# Nanobody design against a MarR family transcriptional regulator

The surface covered by this nanobody lay on a DNA-binding MarR family transcriptional regulator from Pseudomonadota. It was built mostly from helices, with two short stretches of loop, and it mixed aromatic and aliphatic side chains with polar and charged ones. Every structure and outcome described here came from computational prediction, and none was measured.

Target sequence: MTSTSTFPTVLRELLRTHQAFLAYAATHVHTLDLTLPQYDIIITLGDTPGMTFKKLGEKTLITKGTLTGVISRLEDKGLVQRVASETDGRSQIVRLTATGEALYERTFPEHLVFINRIFNDYSPEDVENLESALLRLHETVTTLRSNGSGKLADETDE

Starting nanobody: QVQLVESGGGLVQAGGTLKLSCAASGSSPRKNFVAWYRQAPGKQRELVASIIGDRVTSYADSVKGRFTISKDNAENTLYLRMNSLKPEDTAVYYCKALRFGRGHLDPYWGQGTQVTVSS

Structure prediction before any mutation:
């Protein structure tokens, strides 16, 4: 049994679903007078001693060019602070202030309840099947990007 | 580092009751998604029960009405009360906590506690 391939529309639905999720999440986050990128930083830093810009960039979906601006706005709001790394004076540690930690502790449980509504009509099996499909697609794309590195390989950029 | 330690497992007769505990050791941050999983020999690990945001609970169909998940945020301890136990509930039970970020999940697992239900 061999299917005739057509161009799959799954990529359009992936992009549309991502946009819809961001819009849904934003409705709760905007009630906190924050943007999604700002709140993403807060929840990533919550319950940590802080982390470098590099590690924070790896743990969020914020692009590198935007990250510094988001952190500066959070500093202006008194929710994060930058400190020099004690072991590497060239790198900075970003961490929540006491006010930022309090905001995280107060708001994140409600945010998770809000997000979980997306899956109210899903069984555990439905969620697992969806996750497995997304993981498989992610692996395929990542593998193809690495294998297609001939002309576009990132060798150095220091 | 957060370490999770399960306790309260053991051997029990069918129809019996057990209460599992999961405590975080050390300086442990609050967990906003916590769950119990189980794994029988030769089977995949499966979700048993979870709490999201301190109040939304979920249960596998096989345990609904028999098991109750709860947590004590002040003691940073997660519980699973298991009533009307069946031999099919025999498994190693693990607690799990997740830290959420938009680009990552950092799972914390306990080492497990054995539950054996004899017929």

Residues are numbered sequentially along each chain, not by an antibody scheme. All swaps were in the binder, and each variant was made from and compared with the current lead, the best design up to that point.

## The CDR2 loop

The first variant, p.Asp54Trp + p.Arg55Ile, ranked worse than the starting design. It exchanged two charged CDR2 residues for hydrophobic ones. Neither design could be placed reliably on the target, so contacts offered no explanation.

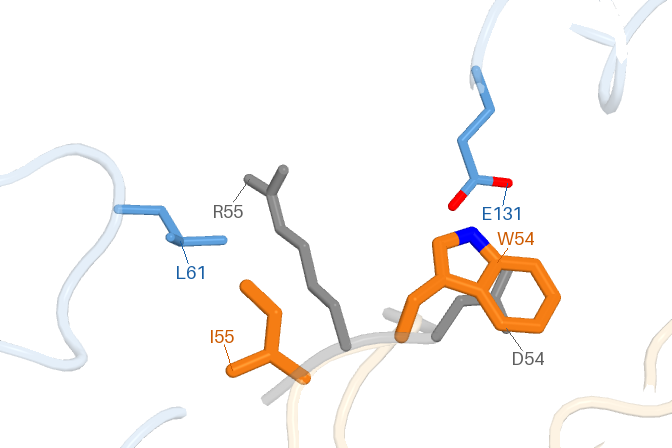
The swaps p.Asp54Trp + p.Arg55Ile with target Leu61 and Glu131, the earlier binder overlaid on the new pose, showing old side chains in gray, new ones in orange and target residues in blue. These views use one predicted model apiece and draw its polar contacts as dashes; the discussion ignores those that don't recur across predictions.

The pair p.Gly53Ser + p.Asp54Leu also underperformed in silico. It removed a flexible glycine and a negative charge from the same loop, and the binding mode remained uncertain.

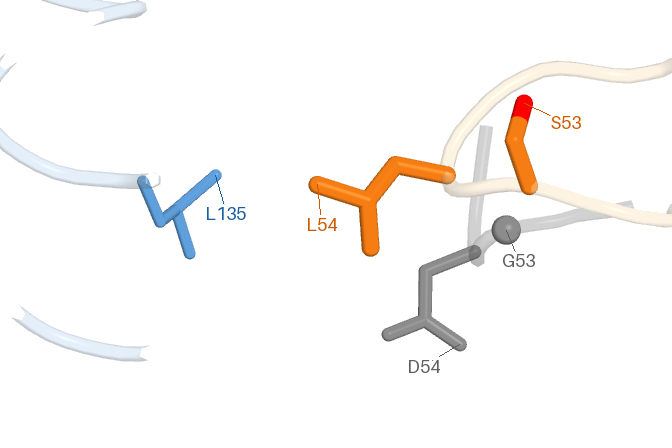
The swaps p.Gly53Ser + p.Asp54Leu with target Leu135, the earlier binder overlaid on the new pose.

On its own, p.Gly53Asp was predicted to be deleterious. It put a second acid beside binder Asp54, but again there was no dependable pose to interpret. The starting design remained the current lead.

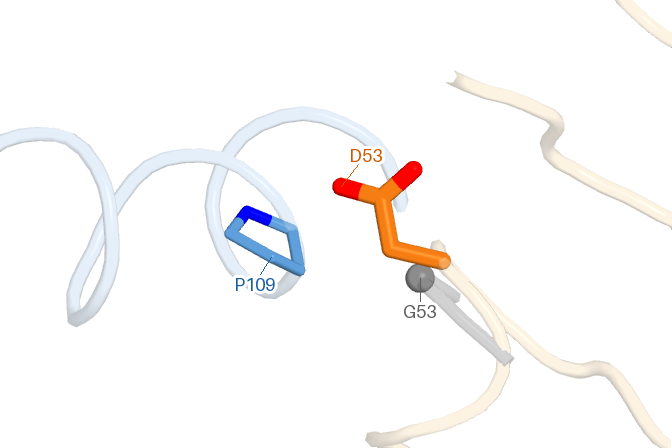
The swap p.Gly53Asp with target Pro109, the earlier binder superposed on the new pose.

## CDR1, CDR2 and the base of CDR3

Combining p.Arg30His + p.Pro107Ala, in CDR1 and CDR3 respectively, gave a large predicted gain, and both swaps were carried forward. The binder now had a defined pose, although neither His30 nor Ala107 made a consistent contact with the target. The benefit may have been indirect, perhaps because losing proline's backbone constraint let CDR3 settle differently, but the two effects were never separated.

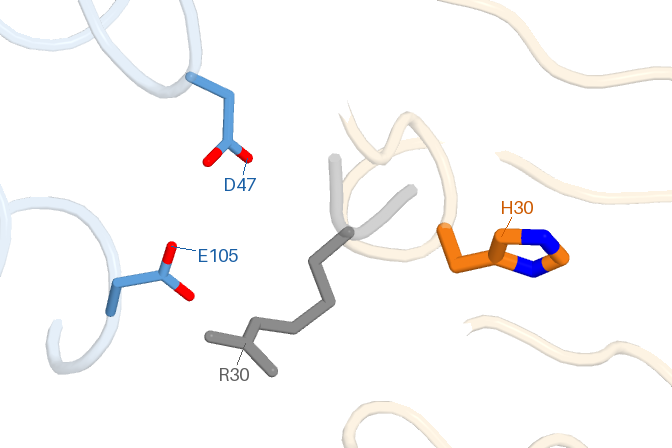
The swap p.Arg30His with target Asp47 and Glu105.

With p.Asp54Tyr + p.Val56Ser in CDR2, the modelled interaction got weaker. Binder Tyr54 rested against target Pro109, as the aspartate had, and added a hydrogen bond to the backbone of target Glu105. However, binder Ser56 only grazed target Val113, against which the valine had packed. Between the two swaps, binder Arg55 lost both its salt bridge to target Glu110 and its own contact with Val113. The new bond apparently did not make up for these losses.

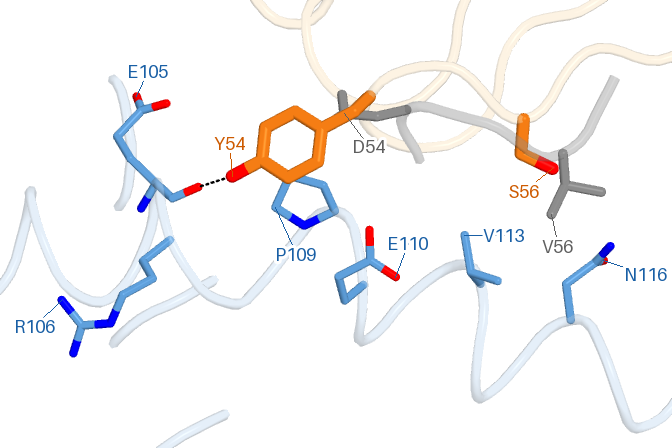
The swaps p.Asp54Tyr + p.Val56Ser with target Glu105, Pro109, Glu110 and Val113.

## CDR3 near target Asp40

The single swap p.Arg102Tyr outperformed the current lead in silico and was kept. In CDR3, the arginine had lain against target Asp40 and formed a salt bridge with it. The tyrosine still touched Asp40, now with a backbone hydrogen bond, and also nestled among target Phe21, Ala25, Leu36, Ile43, Leu61 and His111, hydrogen-bonding to the histidine. Binder Phe100 gained contacts with target Ile43 and Phe108, as did binder Ser28 with target Asp47. An aromatic ring with a polar tip probably suited this largely hydrophobic pocket well enough to outweigh the lost charge pair.

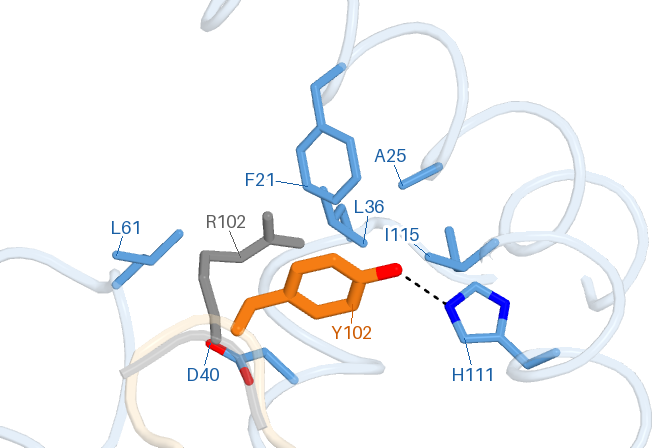
The swap p.Arg102Tyr with target Phe21, Ala25, Leu36, Asp40, Leu61 and His111.

## CDR1 and CDR2 near target Asp47 and Val113

In CDR1, p.Ser27Gly + p.Lys31Leu was predicted to be beneficial and became the current lead. Binder position 27 only skimmed target Asp47 before and after, while Leu31 gave up the lysine's salt bridge to target Glu105 and found no lasting partner. The new contacts belonged to binder His30, which now hydrogen-bonded to Asp47 and packed against both Asp47 and Glu105. Meanwhile, binder Ser28 lost its packing with Asp47, and binder Arg99 lost a bond to the backbone of target Thr44. A loop rearrangement favoring His30 could explain the gain, though neither swap could be credited individually.

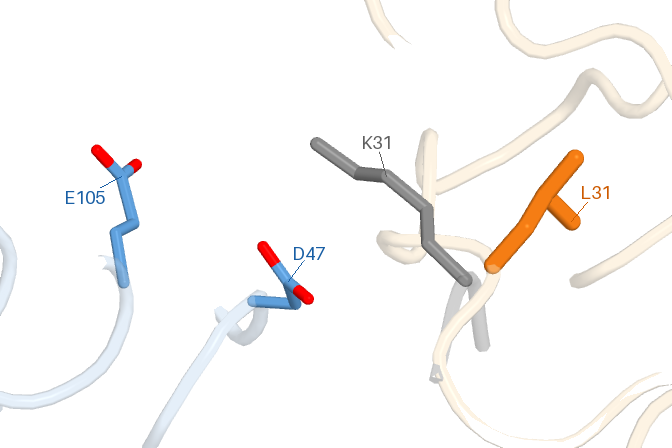
The swap p.Lys31Leu with target Asp47 and Glu105.

Next, p.Pro29Asn + p.Arg55Gly ranked worse. Binder position 29 stayed marginal to target Asp47, but glycine at 55 removed the salt bridge to target Glu110 and the packing against target Val113. Hydrogen bonds from binder Asn32 to target Tyr104 and from binder Arg99 to the Asp47 backbone also disappeared. Arginine can pair its charged tip with an acid while laying its aliphatic stem on a nonpolar neighbor, so its removal was a plausible, though unisolated, cause.

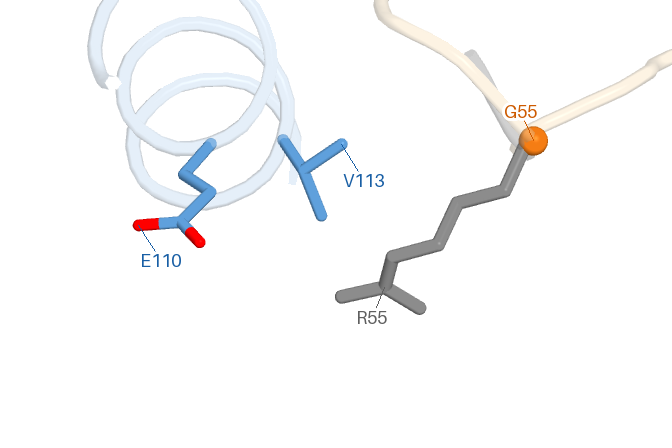
The swap p.Arg55Gly with target Glu110 and Val113.

Tested alone, p.Val56Ser produced a predicted loss. Serine merely brushed target Val113 and Asn116, and binder Arg55 again lost its packing with Val113, although binder Tyr102 picked up contact with target Ala25. This suggested that the small hydrophobic contact between the two valines mattered and also helped to position the neighboring arginine.

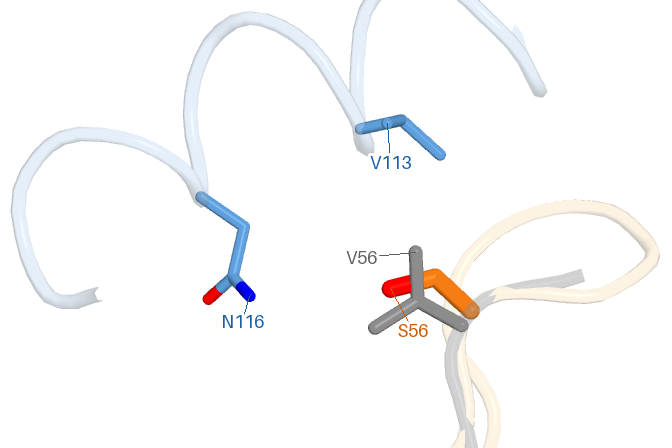
The swap p.Val56Ser with target Val113 and Asn116.

## CDR2 near target Pro109 and CDR3 near target Ile43

The variant p.Asp54Asn + p.Tyr102Gln ranked far worse. Binder Asn54 lost the aspartate's contact with target Pro109. Binder Gln102 left the tyrosine's pocket, lying against target Lys59 and making a backbone-to-backbone hydrogen bond with target Thr44. The whole pose moved, and despite new CDR1 contacts, the bonds from binder Asn32 to target Tyr104 and from binder Arg99 to the backbone of target Gly46 were lost. Glutamine was probably a poor substitute for the ring, though the CDR2 swap may have contributed.

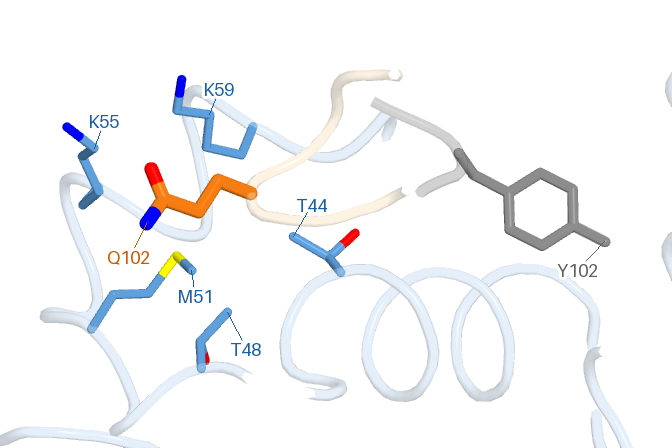
The swap p.Tyr102Gln with target Thr44, Thr48, Met51, Lys55 and Lys59, the earlier binder overlaid on the new pose.

For p.Pro29Asn + p.Gly101Lys, the predicted loss was large. Binder Asn29 held no stable contact. In CDR3, Gly101 had sat lightly against target Asp40, Ile43 and Thr44, whereas lysine packed against the latter two and hydrogen-bonded to the backbones of target Ile43 and Gly46. In exchange, binder Arg99 lost its bond to Gly46, binder Asn32 its bond to target Tyr104, and binder Asp54 its contact with target Pro109. The added contacts seemed to come at the expense of established ones.

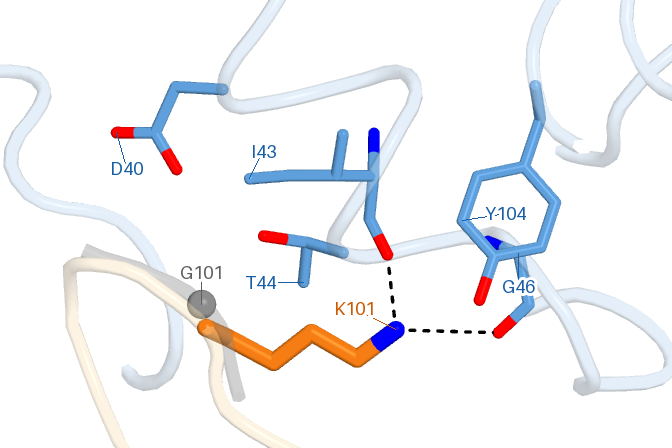
The swap p.Gly101Lys with target Asp40, Ile43, Thr44, Gly46 and Tyr104.

Replacing a glycine in each of CDR2 and CDR3, p.Gly53Ile + p.Gly103Ser made the modelled interaction much weaker. Both glycines had made only glancing contacts. Binder Ile53 now pressed on target Pro109 and Leu112, while binder Ser103 bonded to the backbones of target Lys59 and Thr60 and packed against Thr60 and Leu61. CDR3 gained other contacts too, but binder His30, Asp54 and Val56 lost their packing with target Glu105, Pro109 and Val113, respectively. The extra bulk may have lifted them off that helix.

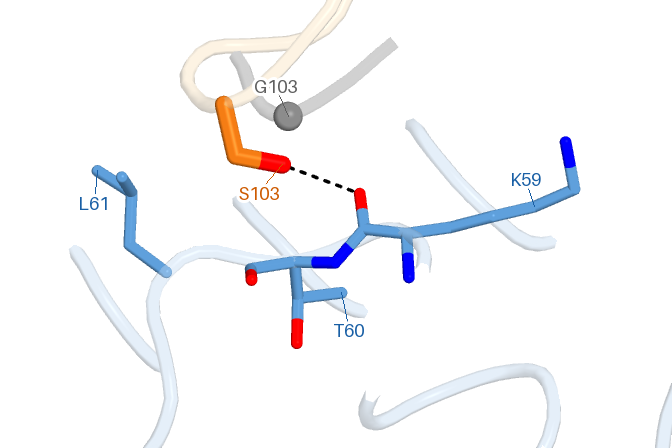
The swap p.Gly103Ser with target Lys59, Thr60 and Leu61.

By itself, p.Gly53Ile was predicted to be strongly deleterious. Isoleucine again met target Pro109 and Leu112, while binder Asp54 and Arg55 lost their packing with Pro109 and Val113, and binder His30 lost a hydrogen bond to target Asp47. A branched side chain probably crowded the helix or disfavored a backbone shape open to glycine. Because this swap sufficed for a large loss, the effect of serine at binder position 103 remained unknown.

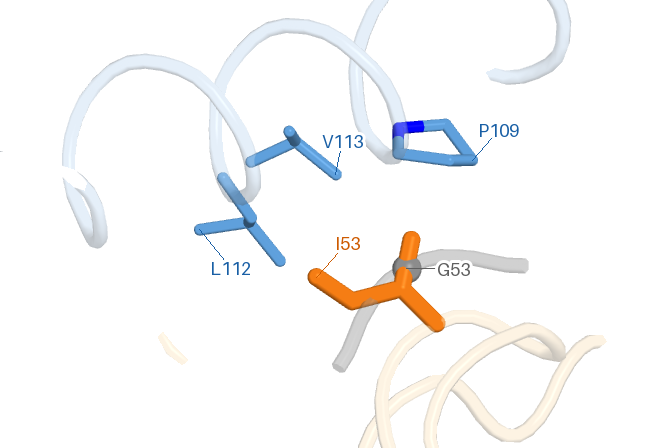
The swap p.Gly53Ile with target Pro109, Leu112 and Val113.

The CDR3 pair p.Arg99Leu + p.Tyr102Lys underperformed by a wide margin in silico, and the binder could no longer be placed with confidence. A leucine side chain cannot reproduce the arginine's hydrogen bonds to the backbone of target Gly46 and Asp47, and lysine is a poor chemical match for a mostly nonpolar pocket. Either could have been responsible, but there were no reliable new contacts to examine.

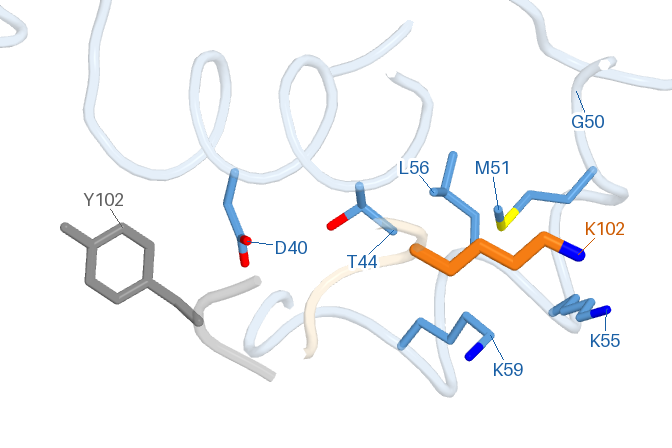
The swap p.Tyr102Lys with target Asp40, Thr44, Met51, Lys55 and Lys59, the variant overlaid on the earlier design's pose.

The combination p.Gly53Ile + p.Gly101Ser ranked worse than the current lead. Binder Ile53 lay against target Tyr104, Glu105, Phe108 and Pro109, and binder Ser101 against target Ile43 and Thr44. Binder Ile52 traded target Asn116 for Phe108 and Pro109, binder His30 traded packing with Glu105 for target Thr48, and binder Asp54 lost Pro109. The loss was milder than with isoleucine alone, so serine may have allowed a partly compensating fit, although it was never tested separately.

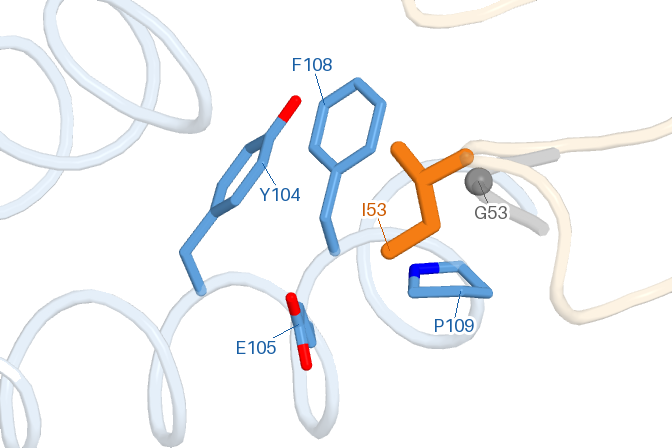
The swap p.Gly53Ile with target Tyr104, Glu105, Phe108 and Pro109, the earlier binder superposed on the new pose.

In isolation, p.Gly101Lys gave a large predicted loss. Lysine again bonded to the backbones of target Ile43 and Gly46, and binder Asn32, Asp54 and Arg99 lost the same contacts as when it was paired with p.Pro29Asn. The lysine was therefore enough to do the damage, possibly by competing with Arg99 for Gly46 and disturbing the other loops.

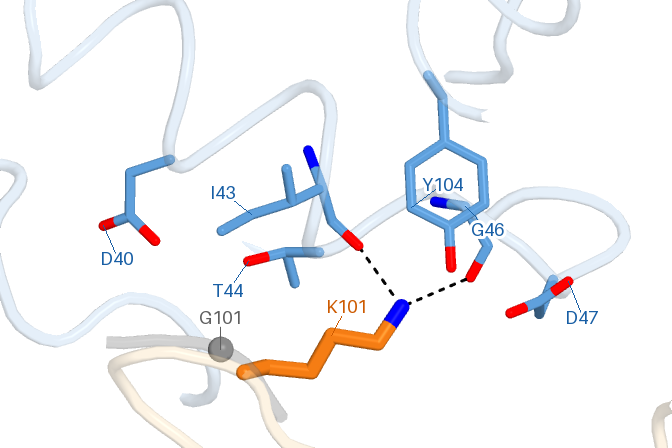
The swap p.Gly101Lys with target Ile43, Thr44, Gly46, Asp47 and Tyr104.

With p.Tyr102His + p.His104Trp, the design ranked far worse. Binder His102 stayed in the pocket and hydrogen-bonded to target Asp40 and His111, but no longer packed against target Leu36 or Leu61. Binder Trp104 kept the contacts with target Thr44 and Lys59, while exchanging a bond to the Lys59 backbone for one to Thr44. Binder Ser28 gained contacts, whereas binder Asp54, Arg99 and Phe100 gave some up. The smaller, more polar ring at 102 may have underfilled the pocket, but the bulky tryptophan could also have been at fault.

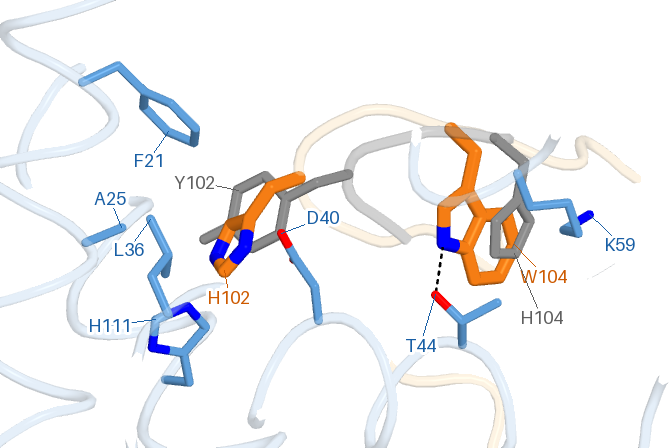
The swaps p.Tyr102His + p.His104Trp with target Phe21, Leu36, Asp40, Thr44, Lys59 and His111.

## The interface as a whole

The best design carried p.Ser27Gly + p.Arg30His + p.Lys31Leu + p.Arg102Tyr + p.Pro107Ala. It ranked far better than the start and had a confidently predicted interface.

Final sequence: QVQLVESGGGLVQAGGTLKLSCAASGGSPHLNFVAWYRQAPGKQRELVASIIGDRVTSYADSVKGRFTISKDNAENTLYLRMNSLKPEDTAVYYCKALRFGYGHLDAYWGQGTQVTVSS

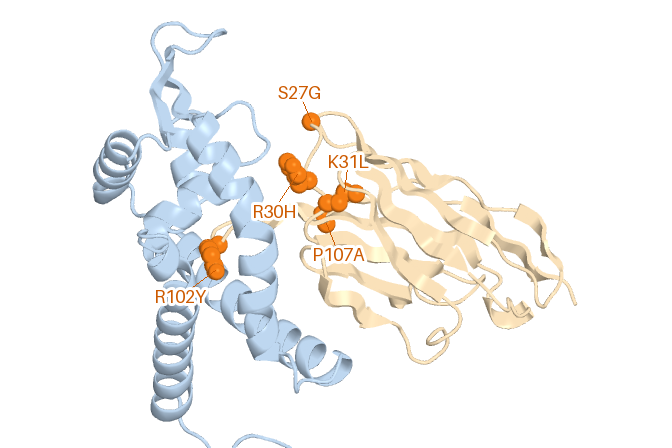
The final complex, with the target in pale blue, the binder in pale orange and the side chains that differ from the start as orange spheres.

In CDR3, the predictions favored tyrosine at binder position 102, with a ring to fill the pocket of target Phe21, Leu36, Ile43 and Leu61 and a polar group for target His111. Around it, the aromatic binder Phe100 covered target Ile43, Phe108 and Leu112, binder Arg99 donated hydrogen bonds to the backbone of target Gly46 and Asp47, and binder His104 and Asp106 held target Lys59 through a hydrogen bond and a salt bridge. None of these surrounding residues was changed alone.

In CDR1, the favored design used polar side chains, His30 for target Asp47 and Asn32 for target Tyr104. In CDR2, it placed hydrophobic Ile52 and Val56 on target Leu112 and Val113, Asp54 on target Pro109, and positively charged Arg55 beside target Glu110.

The predictions argued most directly against isoleucine or aspartate in place of binder Gly53, lysine in place of Gly101, and serine in place of Val56. Glutamine, lysine and histidine at binder position 102 were also disfavored, though only alongside other swaps. Overall, the models preferred a well-filled aromatic pocket and small residues where the loops ran close to the target, since bulk added there tended to displace existing contacts.